# Mutations in a minibinder against UPF0102 protein A3G90_00850

The target is the bacterial UPF0102 protein A3G90_00850.

Target sequence: MEPSSKKHNNKLIGNYGEEIAANYLKKQGFVILSRNYLQKWGEIDIVARRTDKVHFVEVKTVSYETKELLRSSVSRGTWRPEDNVHPYKIKKLSRAIESWLMQFKYDGEWQIDVLAVKVVTREKFATVKYIPNVIF

Starting minibinder: MRKLTIEEQIVKAVDAFFEAAPKTGFTKEEFSTGLQSYLKKLYRMRRFGIKGKFVITLEVNGKELRVKIELQ

Co-folded model of the target and the binder:
């Protein structure tokens, strides 16, 4: 078994964060329509529906080894997962959303949301911040 | 003259939004609100087969943004 690389570890944390996000949404009454919707020009992490509205959800995941490190990062005002939206990413997301809308011929209401997930890897602990109707 | 793909049109439309939006004094939240409204409007126009040159006018918290676009 090969040891994990830094890139491989980041992918595992992202996958774990996405699983946490999906479970959070289900508990909030969403139905998950799609995960990791991939197109040549962009991707959507989670597509979910609640009542009459489709939500295109971007999952931002950051990990910490311990709760102490998580607490320390908040106190210092360090980078938050929801702060990293760039015009290039908006173009990719917009193309993926258009593709989804066309593929499923969806004419209803929709919005873009962010789920900011902070994971504490040495503990069974994570926090989720749901930021509705936000691209940034 | 070559017709743009839908993907290329989306890229141009987003570029036009980001070129126009800084002149409005929008906050980060207002940019997000305006951009989502803009994308929804563009999708509806394309869905209904609307083509041509337009000025899309968006209003967020009393601030006006005007974006020139072309739908093919």
């Amino acid at each position: 078994m090969e040891p994990s690389s830094k890139k491989h570890n980041n992918k595992l944390i992202g996958n774990y964060g996405e699983e946490i996000a999906a479970n959070y949404l289900k508990k909030q009454g969403f139905v998950i329509l799609s995960r990791n919707y991939l197109q040549k020009w962009g991707e959507i992490d989670i597509v979910a529906r609640r009542t009459d509205k489709v939500h295109f959800v971007e999952v931002k995941t950051v990990s910490y080894e311990t709760k102490e490190l998580l607490r320390s990062s908040v106190s210092r005002g360090t980078w938050r997962p929801e702060d990293n939206v760039h015009p290039y990413k908006i173009k990719k997301l917009s193309r993926a959303i258009e593709s989804w809308l066309m593929q499923f011929k969806y004419d209803g209401e929709w919005q873009i949301d962010v789920l900011a997930v902070k994971v504490v890897t040495r503990e069974k602990f994570a926090t989720v911040k749901y930021i509705p109707n936000v691209i940034f | 003259m070559r017709k743009l793909t839908i993907e290329e049109q989306i890229v141009k439309a987003v570029d036009a939004f980001f070129e126009a939006a800084p002149k409005t004094g929008f906050t980060k939240e207002e940019f997000s609100t305006g951009l989502q409204s803009y994308l929804k409007k563009l999708y509806r126009m394309r869905r209904f087969g609307i083509k041509g040159k337009f000025v899309i006018t968006l209003e967020v918290n009393g601030k006006e943004l005007r974006v020139k676009i072309e739908l093919q």

All structures and outcomes described here are computed predictions, and none has been tested in the laboratory.

## Step 1: F18S+R47F

With F18S+R47F, the modelled interface deteriorates sharply. In the starting design, binder Phe18 in helix 1 rests against target Pro87 and Ile90, while binder Arg47 in helix 2 forms a salt bridge with target Asp107. The variant gives up both a hydrophobic contact and a charge pair, and cannot be placed reliably. Either mutation could be responsible. The starting design remains the parent, the best design so far, on which the next step builds.

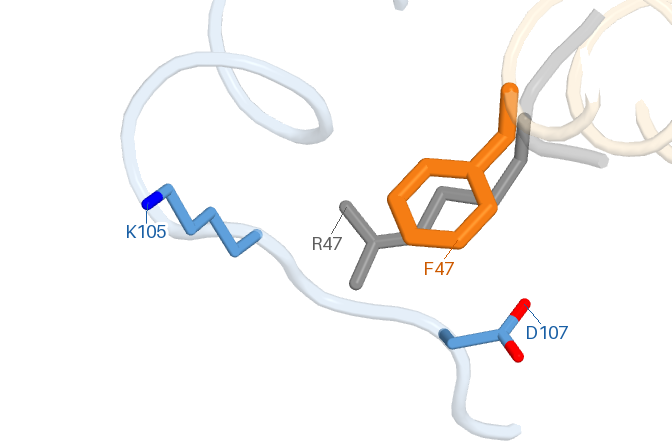
R47F beside target Lys105 and Asp107, with the old side chain in gray, the new one in orange and target residues in blue. Throughout, dashed lines are the polar contacts of just the one model drawn; the text follows the consensus of the predictions, so the two can differ.

## Step 2: F18W

F18W alone brings a large predicted loss and is discarded. Tryptophan keeps the aromatic character of binder Phe18, yet no dependable binding mode emerges. The surface at target Pro87 and Ile90 probably suits a phenyl ring better than the bulkier indole.

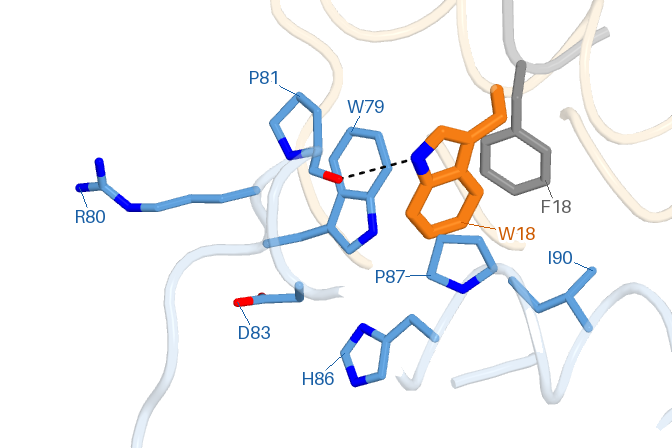
F18W among target residues including Trp79, His86, Pro87 and Ile90.

## Step 3: K28D

The modelled interface improves with K28D, which is carried forward. Binder Lys28 in helix 2 lies against target Phe136, whereas the aspartate has no lasting partner. Farther along the helix, binder Tyr43 and Arg46 gain packing against target Ile97 and Glu98, respectively, although binder Gln36 loses its packing against target Asn133. The benefit may therefore be indirect, arising from how the helix settles.

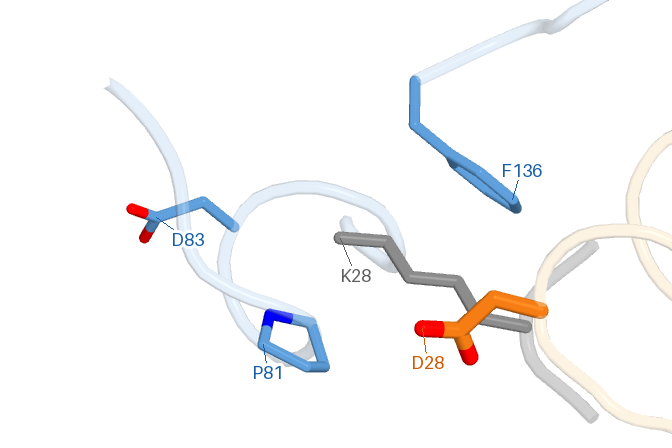
K28D near target Pro81, Asp83 and Phe136.

## Step 4: I10L+V14I

I10L+V14I yields a predicted gain and becomes the parent. In binder helix 1, Ile10 contacts target Ser94, Arg95 and Glu98, while Leu10 keeps only Arg95. Binder position 14 stays against target Lys91, where the extra carbon of isoleucine may cover more of the lysine's nonpolar stem. The contributions of the two mutations are not separated.

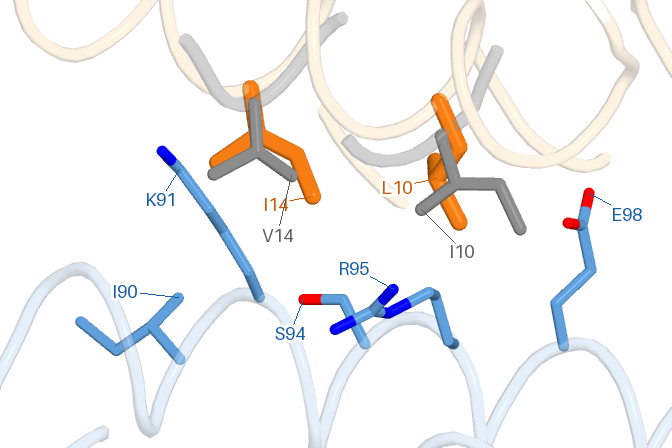
I10L+V14I facing target Ile90, Lys91, Ser94, Arg95 and Glu98.

## Step 5: F31K+S32N

Under F31K+S32N the modelled interface deteriorates greatly, so the parent stands. Binder Ser32 hydrogen-bonds to the backbone of target Ile135; Asn32 lacks that bond and lies against target Val134 and Phe136. Binder Phe31 has no stable target contact, and Lys31 only grazes target Phe136. The binder shifts, separating its Phe18 from target Pro87. Both the missing bond and the replacement of a hydrophobic ring by a charge are plausible causes.

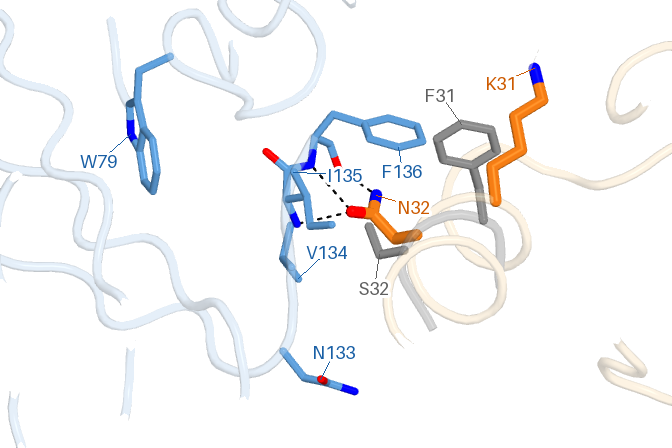
F31K+S32N with target Trp79 and Asn133 through Phe136.

## Step 6: G25N+R46M

G25N+R46M leaves the modelled interface about as good as before and is not retained. Binder loop position 25 has no steady partner in either form. Methionine trades the salt bridge between binder Arg46 and target Glu98 for nonpolar contact with target Met102. As the binder moves, helix 1 loses contacts with target Lys91 but gains others with target Trp41, Glu98 and Ser99, which may compensate.

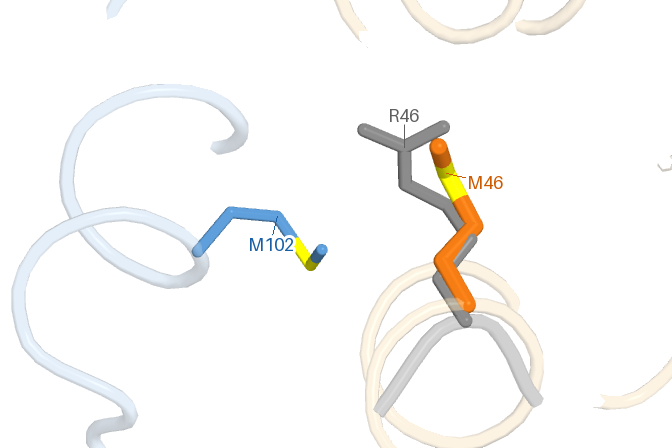
R46M beside target Met102, with the old binder laid onto the new pose.

## Step 7: L35F+R47F

A large predicted loss follows L35F+R47F, and both mutations are dropped. In the parent, binder Leu35 touches target Ile90 and Ile135, and binder Arg47 hydrogen-bonds to the backbone of target Tyr106. The variant has no trustworthy pose. A ring may crowd position 35, and at position 47 it cannot supply a side-chain hydrogen bond.

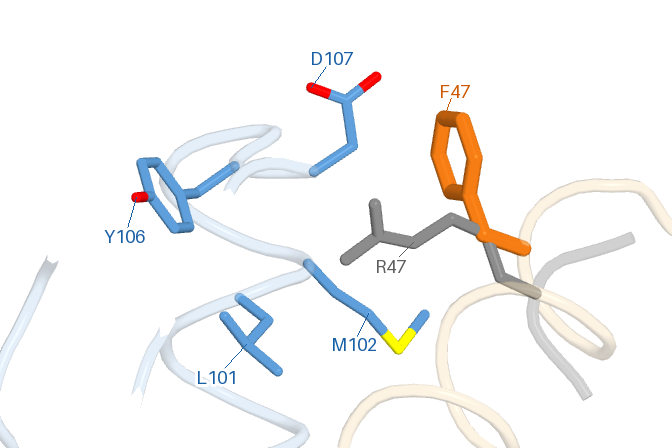
R47F near target Leu101, Met102, Tyr106 and Asp107, with the variant laid onto the parent's pose.

## Step 8: I14V+D28K

I14V+D28K restores two starting residues, and the modelled interface deteriorates severely. The parent's Ile14 rests on target Lys91 and its Asp28 brushes target Trp79, but the variant's placement is too uncertain to assign contacts. The result agrees with steps 3 and 4 without isolating either reversal. The parent keeps Ile14 and Asp28.

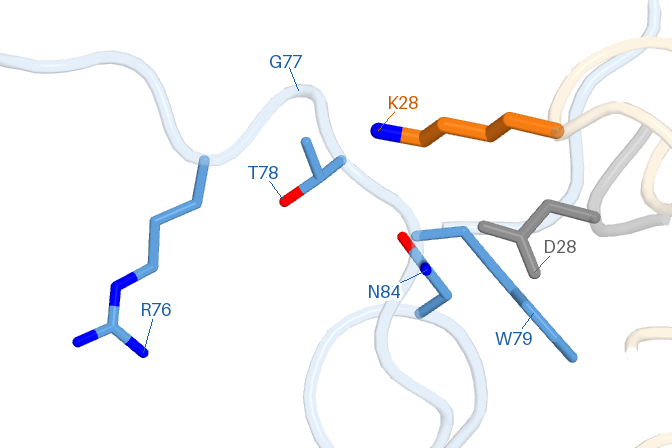
D28K with target Arg76 through Trp79 and Asn84.

## Step 9: Q36A+R46A

Q36A+R46A produces a predicted loss and is set aside. Binder Gln36 hydrogen-bonds to the backbone of target Ile112 and Asn133, whereas the short, nonpolar alanine makes no sustained contact. Binder Ala46 meets target Met102 in place of the salt bridge to target Glu98, and the pose changes. Because step 6 tolerates losing that bridge, the missing glutamine amide is a reasonable suspect, though an unproven one.

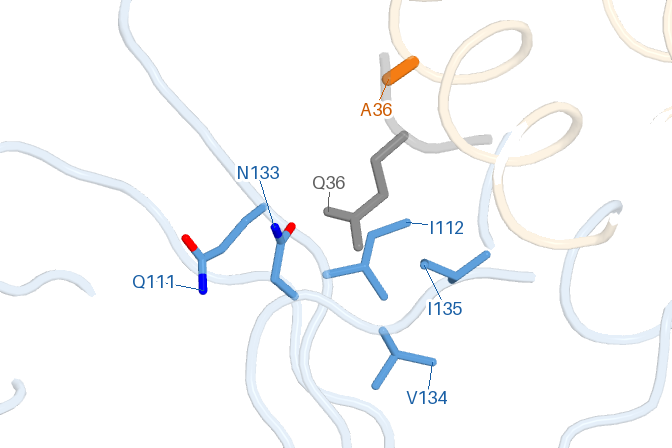
Q36A opposite target Gln111, Ile112 and Asn133 through Ile135.

## Step 10: Y43M+R46N

The modelled interface deteriorates markedly with Y43M+R46N, leaving the parent in place. Binder Tyr43 lies against target Ile97, Glu98, Leu101 and Trp110 and hydrogen-bonds to the backbone of target Ser94. Methionine preserves much of the packing but loses that bond and the Leu101 contact. Binder Asn46, shorter than arginine and uncharged, scarcely reaches target Glu98. Packing alone seems unable to replace these polar interactions.

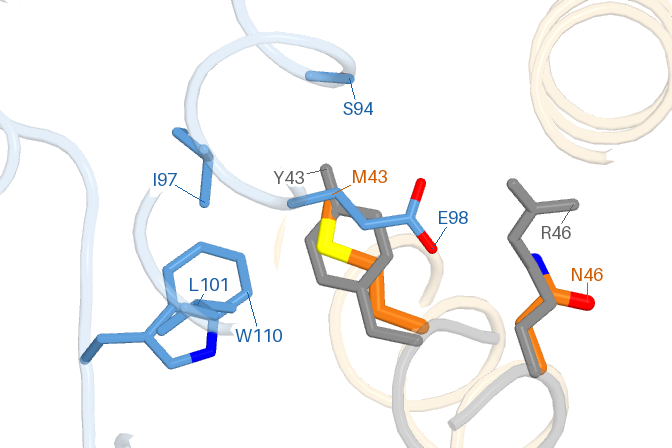
Y43M+R46N against target Ser94, Ile97, Glu98, Leu101 and Trp110.

## Step 11: L10F+K40Y

L10F+K40Y causes a large predicted loss and is rejected. In the parent, binder Leu10 contacts target Arg95, while binder Lys40 lies along target Trp110 and hydrogen-bonds to its backbone. Rigid aromatic rings may fit poorly at either site, but without a reliable pose for the variant the cause remains open.

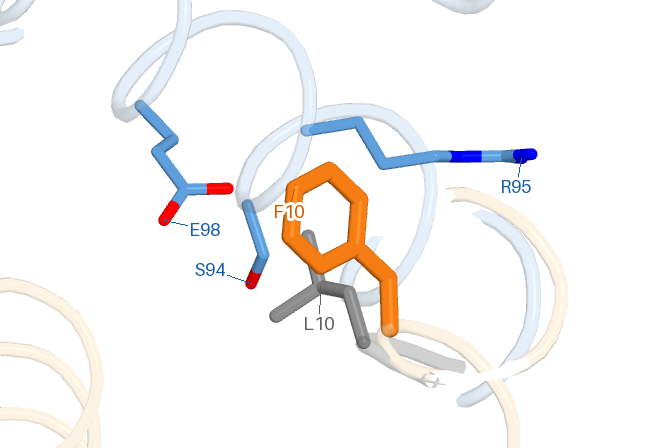
L10F near target Ser94, Arg95 and Glu98, with the variant laid onto the parent's pose.

## Step 12: D28Y+R46H

With D28Y+R46H, the modelled interface deteriorates steeply, and neither mutation is kept. Tyrosine adds bulk where binder Asp28 only skims target Trp79. Histidine, shorter and mostly neutral, is unlikely to reproduce the salt bridge from binder Arg46 to target Glu98. No well-defined complex emerges to distinguish these effects.

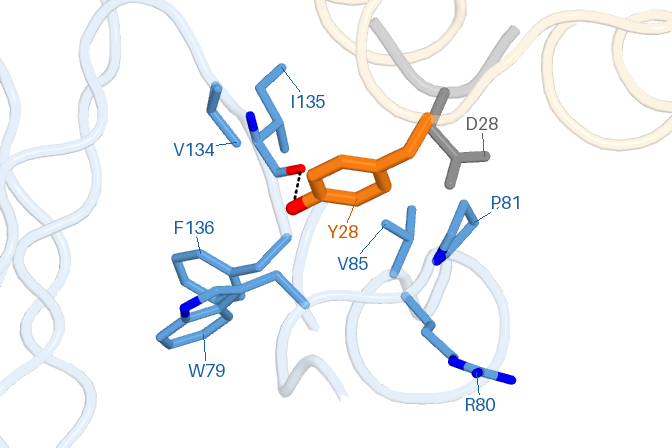
D28Y among target residues including Trp79, Pro81, Val85 and Phe136.

## Step 13: E29L

The single mutation E29L gives a large predicted loss, so the binder retains Glu29. The glutamate has no regular target partner, and leucine makes only marginal contact with target Val134. Elsewhere, helix 1 gains some packing, but binder Leu39 loses target Ser94, and binder Tyr43 loses its bond to Ser94 and its contact with target Ile97. The local contacts do not explain so large an effect.

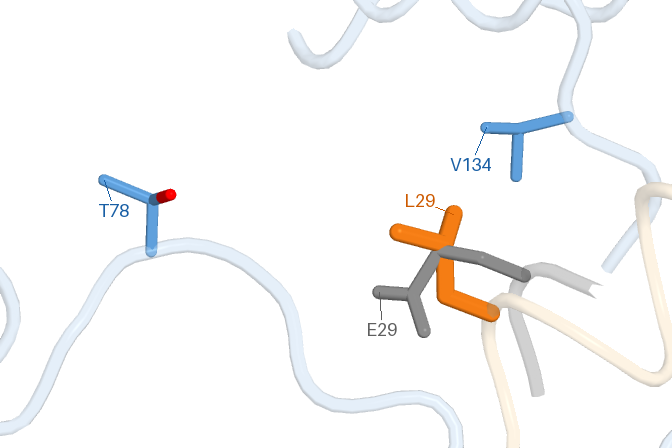
E29L near target Thr78 and Val134.

## Step 14: K41I+R47K

K41I+R47K brings neither a clear predicted gain nor a loss, and the parent is unchanged. Binder position 41 has no stable target contact before or after. Binder Lys47 forms a salt bridge with target Asp107, replacing arginine's bond to the backbone of target Tyr106, while the binder shifts and exchanges packing contacts. Either positive side chain appears acceptable here.

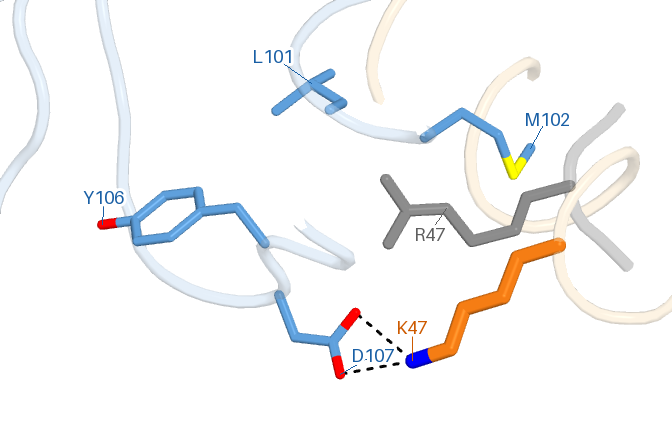
R47K with target Leu101, Met102, Tyr106 and Asp107.

## Step 15: D28S+L39F

After D28S+L39F, the modelled interface deteriorates substantially, and the pair is discarded. Binder position 28 stays peripheral, now grazing target Pro81. Binder Phe39 adds target Ile97 and Trp110 to leucine's contact with Ser94, but the pose moves and binder Tyr43 loses its Ser94 bond and Ile97 packing. The larger ring may win its contacts at its neighbor's expense.

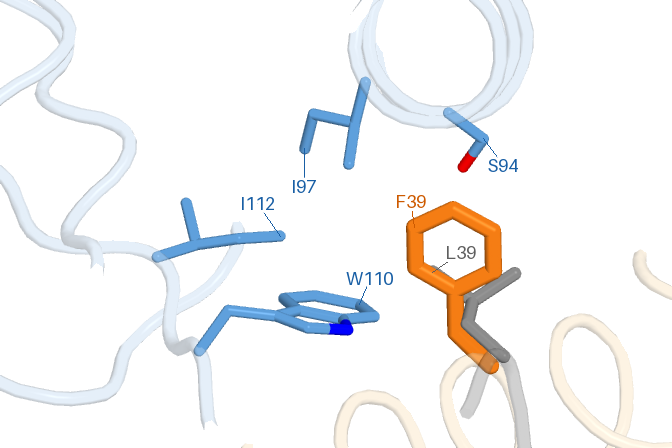
L39F beside target Ser94, Ile97, Trp110 and Ile112.

## Step 16: V11A+P22E

The modelled interface improves with V11A+P22E, and both mutations enter the parent. Binder Val11 rests on target Lys91, whereas Ala11 only just reaches target Arg95. Binder Ile14 gains target Ser94 and Arg95, and binder Leu10 moves from target Arg95 to Glu98. Binder position 22 has no steady target contact in either form. A smaller residue at 11 may let helix 1 settle differently, and removing proline may favor the helix; neither can be credited alone.

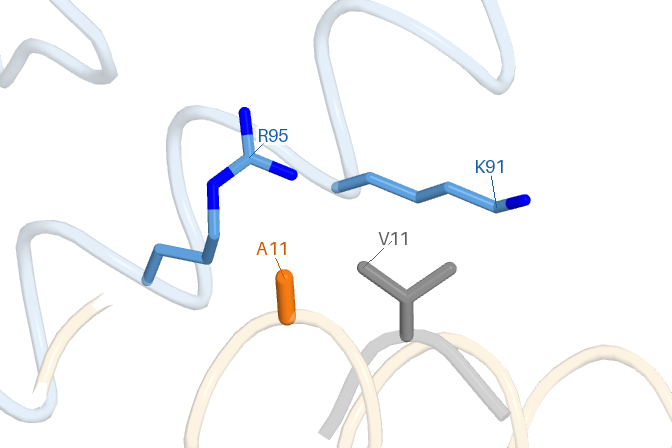
V11A next to target Lys91 and Arg95.

## Step 17: R46L

R46L results in a large predicted loss and is not adopted. In this parent, binder Arg46 engages target Glu98 through both a salt bridge and a hydrogen bond to its backbone, and also touches target Met102. Leucine keeps only the Met102 contact, and binder Gln36 loses its bond to target Ile112. Arginine's polar head thus seems important in this pose; the methionine tolerated in step 6 comes with another parent, a second mutation and a shifted binder.

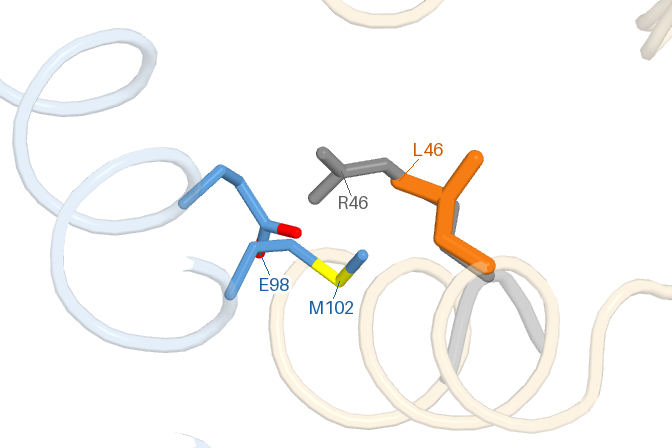
R46L facing target Glu98 and Met102.

## Step 18: A11D

The modelled interface holds roughly level with A11D, so the parent keeps Ala11. Aspartate turns a glancing contact with target Arg95 into packing and a salt bridge, while binder Asp28 loses the contact it has in this parent with target Phe136. The new charge pair may do little more than repay the cost of shedding water.

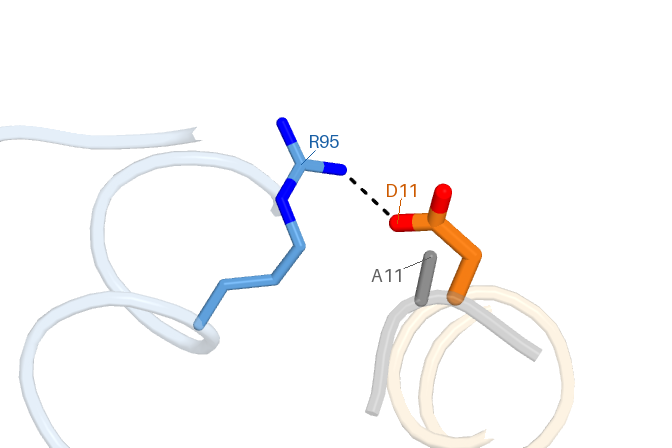
A11D beside target Arg95.

## Step 19: F31V+L42E

F31V+L42E leads to a large predicted loss and is dropped. The parent's Phe31 now contacts target Ile90, and its Leu42 lies against target Glu98. Valine probably falls short of the isoleucine, and glutamate would set like charges side by side, but the variant offers no credible pose in which to check either idea.

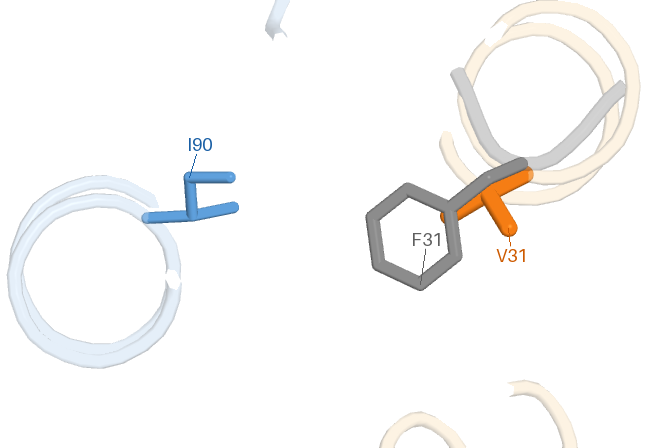
F31V near target Ile90, with the variant laid onto the parent's pose.

## K28D+I10L+V14I+V11A+P22E

The best design overall is the parent established in step 16. Its five mutations together give a large predicted gain over the start, and its interface is modelled with confidence.

Final sequence: MRKLTIEEQLAKAIDAFFEAAEKTGFTDEEFSTGLQSYLKKLYRMRRFGIKGKFVITLEVNGKELRVKIELQ

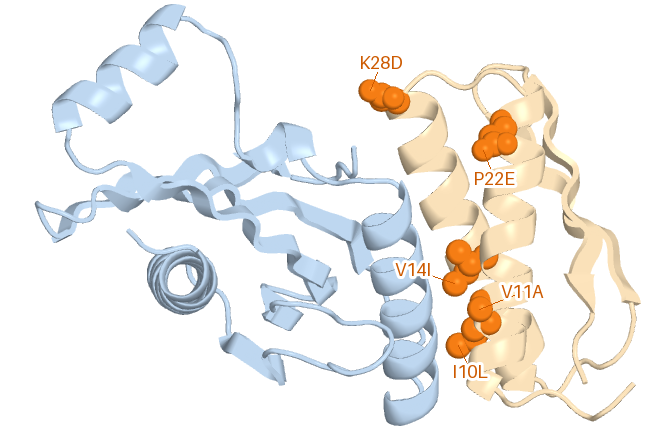
The whole final complex, with the target in pale blue, the binder in pale orange and side chains that differ from the start as orange spheres.

The predictions favor two binder helices that combine closely sized hydrophobic residues with polar anchors. On helix 1, aliphatic Leu10 and Ile14 cover the target helix from Lys91 to Glu98, acidic Asp15 pairs with target Lys91, and Phe18 covers target Pro87 and Ile90. Binder position 11 accepts alanine or aspartate.

On helix 2, they favor aspartate over lysine at 28, glutamate over leucine at 29, phenylalanine at 31 and leucines at 35, 39 and 42. Binder Gln36, Lys40 and Tyr43 supply hydrogen bonds to the target backbone at Ile112, Trp110 and Tyr106, respectively. Binder Arg46 complements target Glu98, and arginine or lysine at 47 complements target Asp107.

The clearest changes to avoid are F18W, E29L and R46L, each a large predicted loss on its own. With less certainty, the paired mutations argue against stripping the polar anchors or introducing aromatic rings at binder positions 10, 28, 35, 39, 40 and 47, even where a larger side chain adds contacts of its own.